# Minibinder edits against a STAS domain-containing protein

The target is a STAS domain-containing protein from a Planctomycetaceae bacterium.

Target sequence: MTDASTTLQVGRHDSTILVRIGGRVTAEFCPALKAFCSETGQVSCEELHVDLQECRYFDSTFLGTLLCLRGKFGEDNVVIVSPSEECMEGLKRMGAHVLFAIRDGSLPEEIEWTSLAENVTERDTFDFQHNVLEAHIELARVPGPMQKVYEPIARQAQKEFEQKFSWDTETVKIPRPK

Starting binder: RDYGLTEEEYEYYSSKLTDILKEFDEQGIDDPNDLLFPLVFFFDFVSDDLFEFIKEFIEEWLENR

Structure prediction before any mutation:
């Protein structure tokens, strides 16, 4: 049940990408967030700090997206700042709270924030579905009691992605690397 | 019972839920509290209608397996 609209603001301070999220953040916002982190202006950044103080809910795709970004920036370079109680509970339930640096406090002041909340990616696009698949592959790799829950989910996501995007006519039916 | 879903959406979600629940059953995962939260997370949207659909689907699955 949603009870708040999403805010998703991005910015930069020195070599750190800053993200501030309010309300609920779900799969449709994740491709835009990843694209921002890969833009030329951010390509030299070394760290990603994600403020979840006003975030009340995230889905599995968002969490898996953070795990993908952890792989990109390095294990110690994705920092979760002041997660709300709801978000901390979600991290702990997945065993993911030990995979990120988590700190109190706030992001730097005087940031020129840009909103990505309008940059929703539609569900049936390649970018949406590819990110869902990558995110769930990462979730299935998290050691702990939820791993056996997310392995079947990741297999279903892979099956769905392959069915939707490997059925194109004229797409070279390339034997996938074994 | 329509949950705001089109017929295509209903069949899609029912089929996916059935496949995932069978695999959970094979692995011995059958506590409703362990099933509901991850499945809501996986479907990447939470609405009153879809949450209730998933919850009721799981309950009926557990009753009828």
């Amino acid at each position: 049940m949603t009870d708040a609209s999403t805010t998703l603001q991005v910015g930069r301070h020195d070599s750190t990408i800053l993200v501030r999220i309010g309300g609920r953040v779900t799969a449709e916002f994740c491709p835009a967030l990843k694209a921002f982190c890969s833009e030329t202006g951010q390509v030299s950044c070394e760290e990603l700090h994600v403020d979840l103080q006003e975030c009340r809910y995230f889905d599995s795709t968002f969490l898996g997206t953070l795990l993908c970004l952890r792989g990109k920036f390095g294990e110690d370079n994705v920092v979760i700042v002041s997660p709300s109680e709801e978000c901390m509970e979600g991290l702990k339930r997945m065993g993911a709270h030990v995979l990120f640096a988590i700190r109190d406090g706030s992001l730097p002041e005087e940031i020129e924030w840009t909103s990505l909340a309008e940059n929703v990616t539609e569900r049936d696009t390649f970018d949406f579905q590819h990110n869902v698949l990558e995110a769930h592959i990462e979730l299935a790799r998290v050691p702990g009691p939820m791993q056996k829950v997310y392995e079947p989910i990741a297999r279903q996501a892979q099956k769905e992605f392959e069915q939707k995007f490997s059925w194109d006519t004229e797409t070279v039916k390339i034997p996938r690397p074994k | 019972r329509d949950y705001g879903l089109t017929e295509e959406e209903y069949e899609y979600y029912s089929s996916k839920l059935t496949d995932i629940l069978k695999e959970f059953d094979e692995q011995g995962i059958d506590d409703p509290n362990d099933l509901l939260f991850p499945l809501v997370f996986f479907f990447d949207f939470v609405s009153d209608d879809l949450f209730e659909f998933i919850k009721e689907f799981i309950e009926e699955w557990l009753e009828n397996r």

Every structure and binding outcome here is computed, not measured.

## Round 1: I to S at position 20, E to I at position 23

In the binder's first helix, I20 packs on target Q156, while E23 rests on target P152 and forms a salt bridge with R155. Are these edits expected to enhance or reduce affinity?

They are expected to reduce it, and no reliable pose emerges. Lost packing or lost charge pairing could be responsible. The starting binder remains the parent sequence, the best design so far.

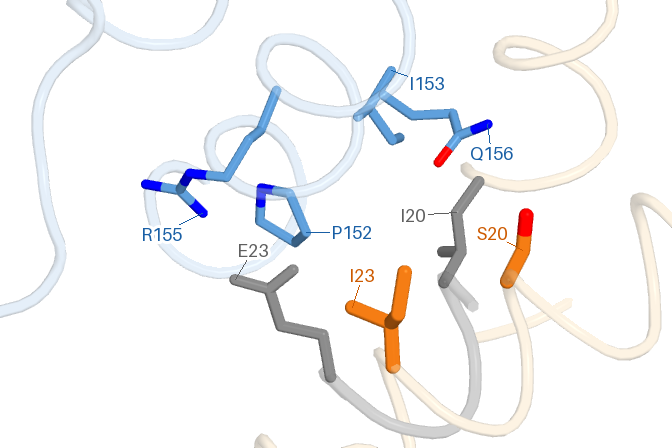
Binder edits I to S at position 20 and E to I at position 23 (old gray, new orange), with target P152, R155 and Q156 (blue). Throughout, dashed lines are the polar contacts of just the one model drawn; the description keeps to bonds found in a majority of the models.

## Round 2: F to L at position 42, F to W at position 45

Binder F42, in the second helix, packs on target H136 and I153 and hydrogen-bonds to S60 through its backbone. The binder's loop residue F45 grazes target R24 and R123. Is this variant predicted to bind worse?

Yes, worse, with uncertain placement. Leucine may underfill the aromatic site, or tryptophan may crowd the loop.

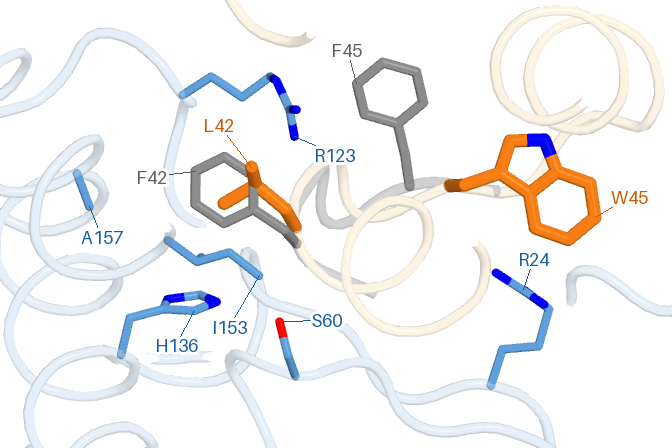
F to L at position 42 and F to W at position 45, with target R24, R123, H136 and I153.

## Round 3: I to S at position 20, I to Q at position 29, F to Y at position 45

Binder I20 meets target Q156, loop residue I29 lies against target K148 and V149, and binder F45 makes only glancing contact. Is predicted binding tighter, looser or the same?

Looser, and the pose is unresolved. Making both isoleucines polar plausibly weakens hydrophobic packing.

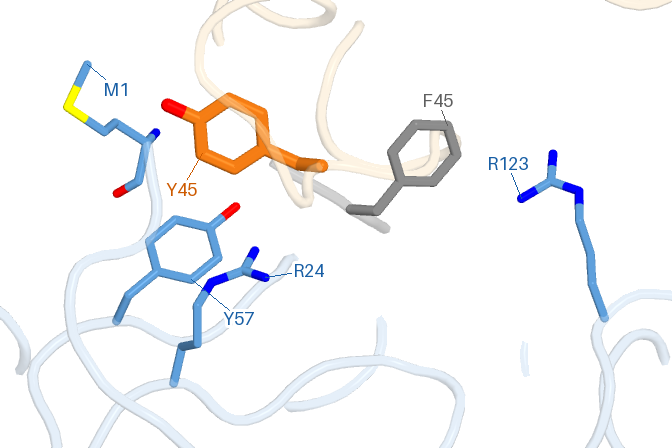
F to Y at position 45, overlaid on the parent pose, with target R24, Y57 and R123.

## Round 4: F to R at position 41, F to Y at position 45

Binder F41, in the second helix, packs on target Y57, D59 and S60, with backbone hydrogen bonds to S60. Binder F45 is peripheral. Is this variant modelled as a worse binder than the parent sequence?

Yes, it is worse and finds no dependable pose. A long, charged arginine may fit poorly here, though the tyrosine could also contribute.

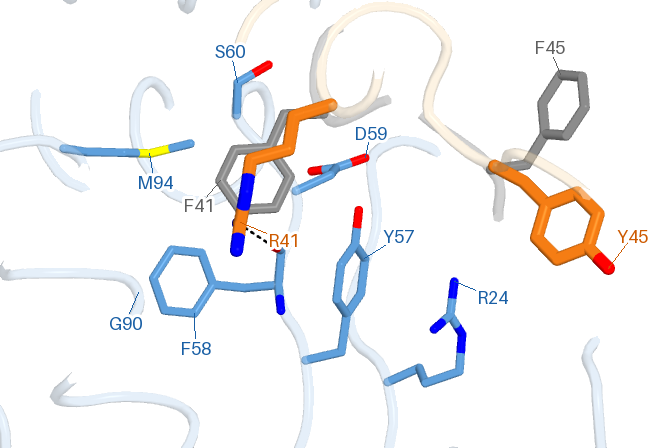
F to R at position 41 and F to Y at position 45, with target R24, Y57, D59 and S60.

## Round 5: Y to L at position 12, Q to A at position 27

In the binder's first helix, Y12 packs against and hydrogen-bonds to target E160, while Q27 brushes target K148, P152 and R155. Is this a predicted upgrade?

No, more of a sidegrade, so it is not kept. Binder L12 has no lasting contact, A27 packs on target K148, and binder F42 gains target A157. The tyrosine's hydrogen bond seems dispensable.

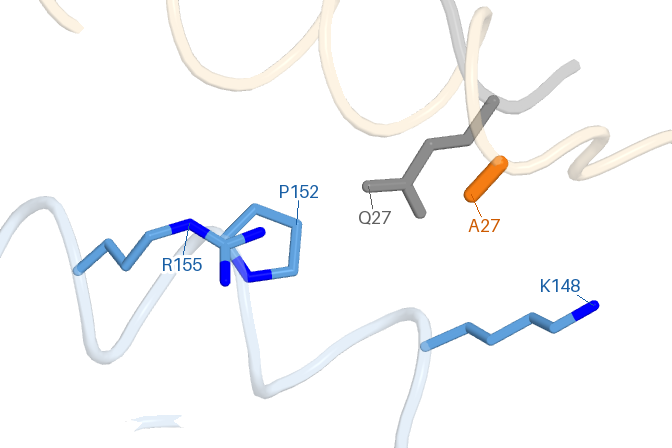
Q to A at position 27, with target K148, P152 and R155.

## Round 6: D to L at position 34, L to E at position 50

Neither D34, in the binder's second helix, nor L50, in its third, touches the target consistently. What do these edits do to predicted binding?

They enhance it, and both enter the parent sequence. Binder L34 packs on target V149 and binder F42 gains target A157, although binder Y12 loses its hydrogen bond. Leucine probably suits the nonpolar valine better than aspartate does, but E50, still without steady contact, may help indirectly.

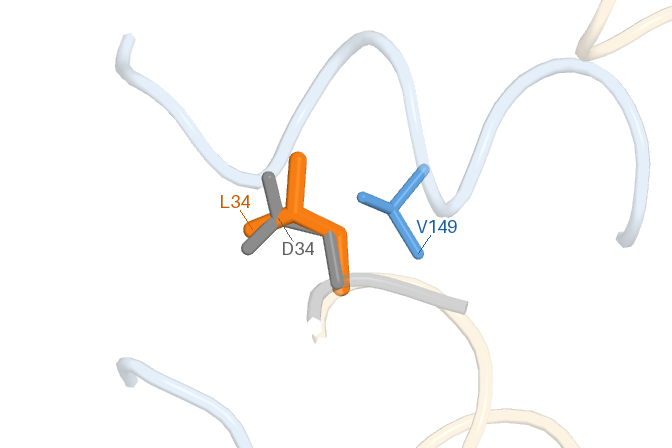
D to L at position 34, with the old binder overlaid on the new pose beside target V149.

## Round 7: D to L at position 19, E to V at position 23, I to E at position 29

Binder D19 skims target Q156, binder E23 pairs with target R155, and binder I29 packs on target K148. Is affinity expected to rise or fall?

It is expected to fall sharply, with no trustworthy pose. Losing the salt bridge, or placing a charge near target V149, may be costly.

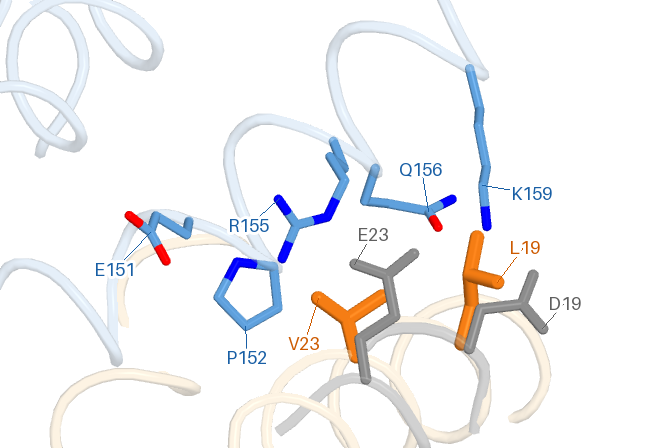
D to L at position 19 and E to V at position 23, overlaid on the parent pose, with target P152, R155 and Q156.

## Round 8: Y to M at position 12, F to I at position 41

Binder Y12 now only grazes target E160, while binder F41 packs on target Y57, S60, G90 and M94. Is this variant predicted to bind worse?

Yes, much worse, and its placement is unclear. Since position 12 tolerated leucine, suspicion falls on I41, whose branching near the backbone may obstruct the approach to target S60.

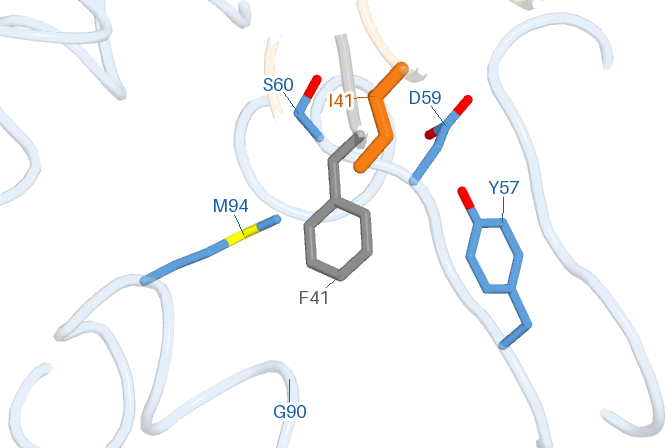
F to I at position 41, with target Y57, S60, G90 and M94.

## Round 9: L to Q at position 39, V to G at position 46

Binder L39, in the second helix, packs on target I153. The binder's loop residue V46 lightly touches target R24. Is modelled binding tighter, looser or unchanged?

Far looser, without a credible pose. Glutamine is a poor partner for isoleucine, and glycine may slacken the loop.

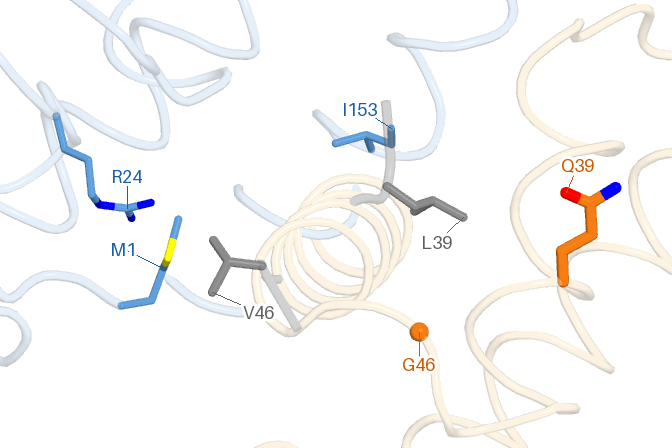
L to Q at position 39 and V to G at position 46, overlaid on the parent pose, with target R24 and I153.

## Round 10: K to M at position 16, P to V at position 38

Binder K16, in the first helix, lies along target Q156 and forms a salt bridge with E160. Binder P38, in the second, packs on target V149 and Y150. Is the variant predicted to be worse than the parent sequence?

No, it is about equivalent and is set aside. Binder M16 keeps the packing without the charge, and V38 meets target V149 and I153. Similar shapes may preserve the fit, while gains and losses elsewhere appear to balance.

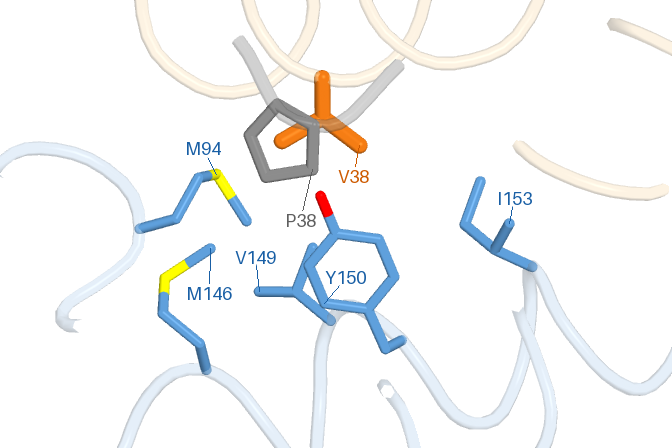
P to V at position 38, with target V149, Y150 and I153.

## Round 11: E to K at position 23, L to I at position 39, F to I at position 42

Binder E23 pairs with target R155. Binder L39 and F42 share target I153, and F42 also reaches target H136 and A157. Do the predictions make this an upgrade?

No, a large downgrade, with no settled pose. Lysine could repel the arginine, and the isoleucines may pack or support the helix less well.

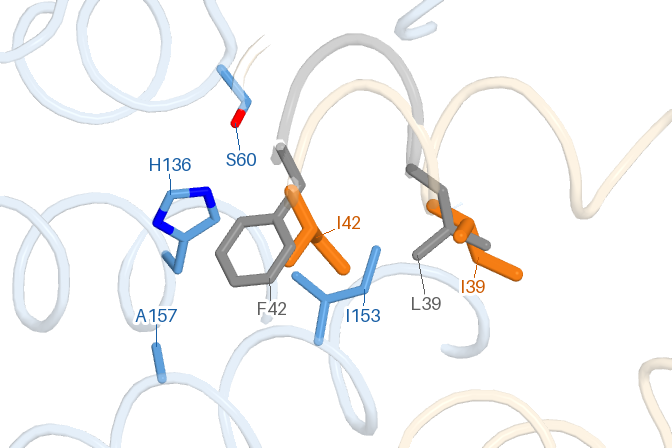
L to I at position 39 and F to I at position 42, overlaid on the parent pose, with target H136, I153 and A157.

## Round 12: K to N at position 16, I to Q at position 20, E to D at position 23

Binder K16, I20 and E23 line one helical face, meeting target E160, Q156 and R155 respectively. What happens to computed binding?

It is severely impaired, leaving the pose in doubt. Aspartate keeps the charge but may lack reach, while the other edits remove nonpolar surface.

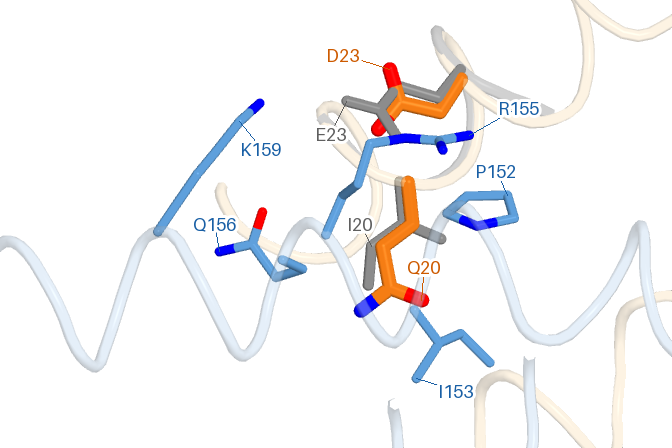
I to Q at position 20 and E to D at position 23, overlaid on the parent pose, with target P152, R155 and Q156.

## Round 13: K to L at position 16, L to T at position 39

Binder K16 contacts target Q156 and E160, and binder L39 contacts target I153. Are the edits expected to enhance or reduce affinity?

They are expected to reduce it greatly, and no convincing pose appears. Methionine was tolerated at position 16, so lost charge alone is an unlikely cause. The smaller, polar T39 is a stronger suspect.

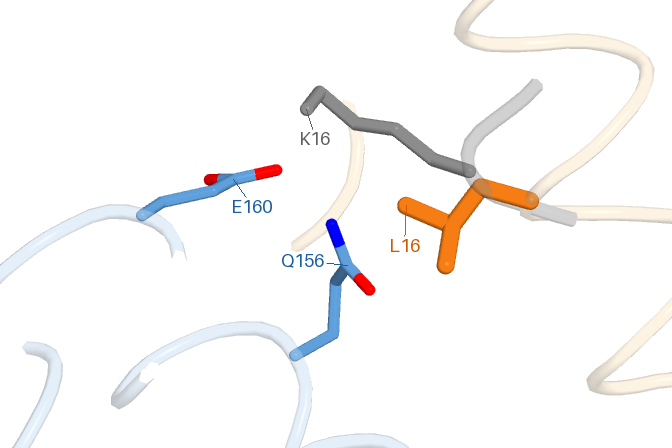
K to L at position 16, with target Q156 and E160.

## Round 14: Y to R at position 12, I to A at position 20, V to D at position 46

Binder Y12 and V46 skim target E160 and R24 respectively, while binder I20 packs on target Q156. Will this variant bind worse in the prediction?

Yes, far worse, with no reliable placement despite the potentially complementary charges. Every variant replacing I20 has lost ground, suggesting its bulk matters, though it never changes alone.

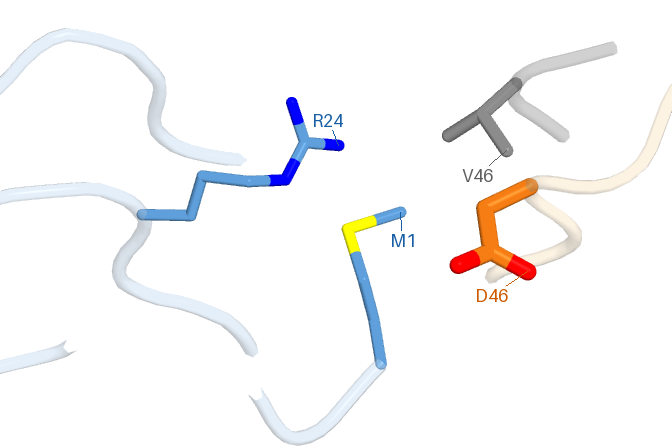
V to D at position 46, with target M1 and R24.

## Round 15: F to W at position 24, F to G at position 41, D to G at position 44

Binder F24, in the first helix, packs on target V149 and P152, and binder F41 covers target Y57, S60, G90 and M94. The binder's loop residue D44 bonds with target R24 and Y57 but sits near the like-charged D59. Is predicted binding tighter, looser or the same?

Much tighter, and all three edits join the parent sequence. The pose shifts. Binder W24 adds target I153 and a hydrogen bond to the V149 backbone. The backbones of binder G41 and G44 hydrogen-bond to target T61 and R123 respectively.

Unlike arginine or isoleucine, glycine at 41 may let the backbone settle closer, while G44 probably relieves repulsion. No single edit can take the credit.

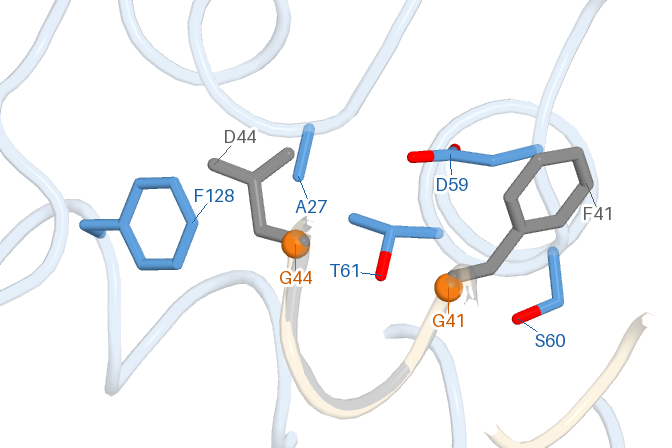
F to G at position 41 and D to G at position 44, with the old binder overlaid on the new pose beside target D59, S60 and T61.

## Round 16: F to M at position 37, E to D at position 60

Binder F37, in the second helix, now packs on target F58, D59, S60 and M94. Binder E60, in the third, has no stable contact. Is the variant a worse predicted binder than the parent sequence?

No, it is comparable and is not adopted. Binder M37 keeps most of the packing and hydrogen-bonds to target S60 through its backbone, while binder D60 stays uninvolved. Aromaticity seems optional at 37.

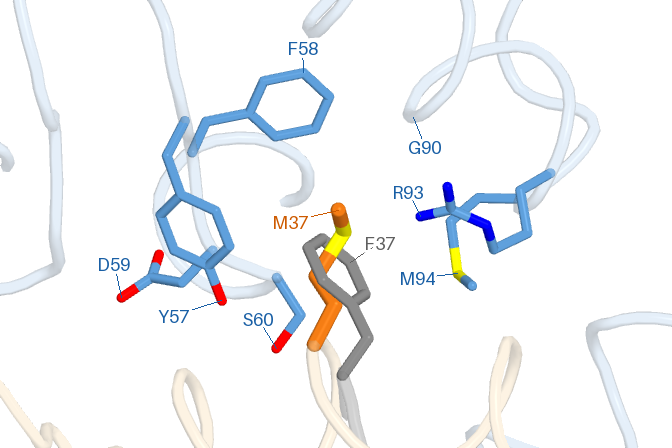
F to M at position 37, with target F58, D59, S60 and M94.

## Round 17: W to L at position 24, Q to E at position 27

Binder W24 packs on target V149, P152 and I153 and hydrogen-bonds to the V149 backbone. Binder Q27 brushes target K148, P152 and R155. Is this a computed upgrade?

Yes, an upgrade, and both edits are carried forward. Binder L24 keeps target V149 and P152, while E27 grazes target K148. Binder Y13 gains a hydrogen bond to target R123, and binder L39 regains target I153, though other packing is lost. The contacts do not clearly explain the gain, but glutamate may suit the positive surroundings.

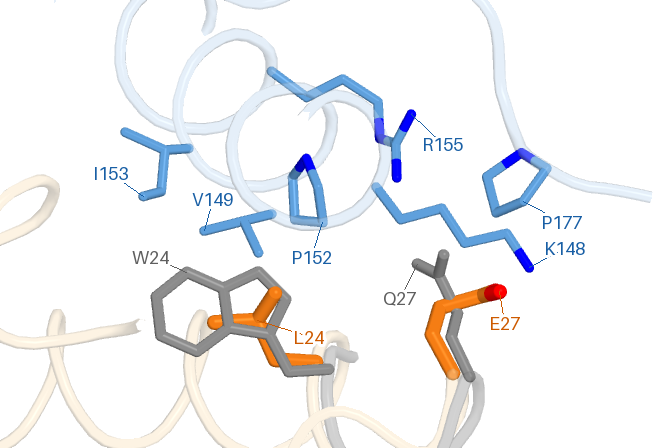
W to L at position 24 and Q to E at position 27, with target K148, V149, P152 and R155.

## Round 18: P to L at position 38, V to T at position 46, F to Y at position 51

Binder P38 packs on target V149 and Y150. Binder V46 packs on target T26 and hydrogen-bonds to R24 through its backbone. Binder F51, in the third helix, skims target R24 and Y57. How does modelled binding respond?

It is impaired, so the parent sequence stands. Binder L38 adds target I153, T46 trades its contacts for target E28, and Y51 packs on target Y57. Meanwhile binder L24, I29 and L39 lose target V149, K148 and I153 respectively. The larger L38 may displace its neighbors, or the lost loop hydrogen bond may matter.

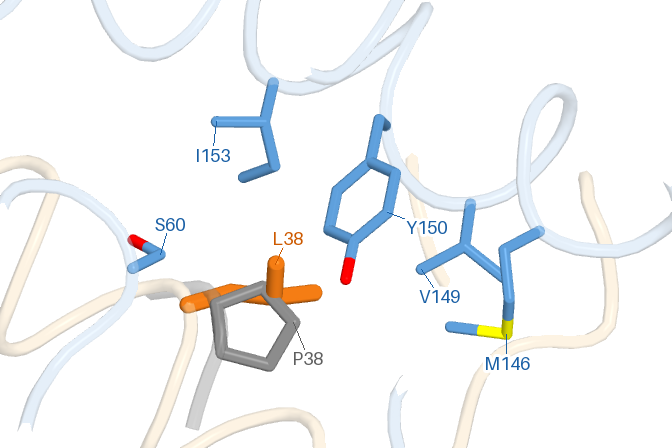
P to L at position 38, with target V149, Y150 and I153.

## The resulting design

The best design comes from round 17 and combines the edits kept in rounds 6, 15 and 17. It is predicted to bind far better than the starting binder, with a confidently modelled interface.

Final binder: RDYGLTEEEYEYYSSKLTDILKELDEEGIDDPNLLLFPLVGFFGFVSDDEFEFIKEFIEEWLENR

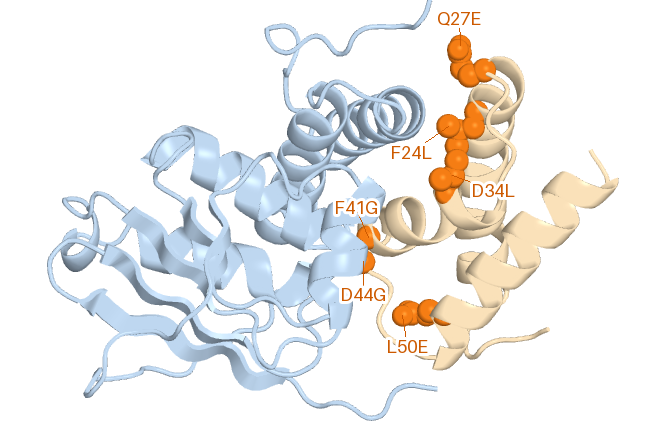
The final complex, with the target pale blue, the binder pale orange and side chains that differ from the start as orange spheres.

## What the target wants

The predictions favor nonpolar side chains along the target helix from K148 to A157, supplied by binder I20, L24, I29, P38, L39 and F42. Alongside them, binder E23 pairs with target R155 and binder K16 with target E160, although methionine is tolerated at 16.

Around target F58 to T61 and M94, they favor phenylalanine or methionine at binder position 37 and glycine at 41. The backbones of binder G44 and V46 hydrogen-bond to target R123 and R24 respectively, and binder Y13 and E50 also engage that R123.

The predictions disfavor variants that shrink or polarize binder I20, make I29 polar, replace E23, L39 or F42, enlarge F45, or put arginine or isoleucine at 41. Because edits always come in groups, these preferences remain inferences.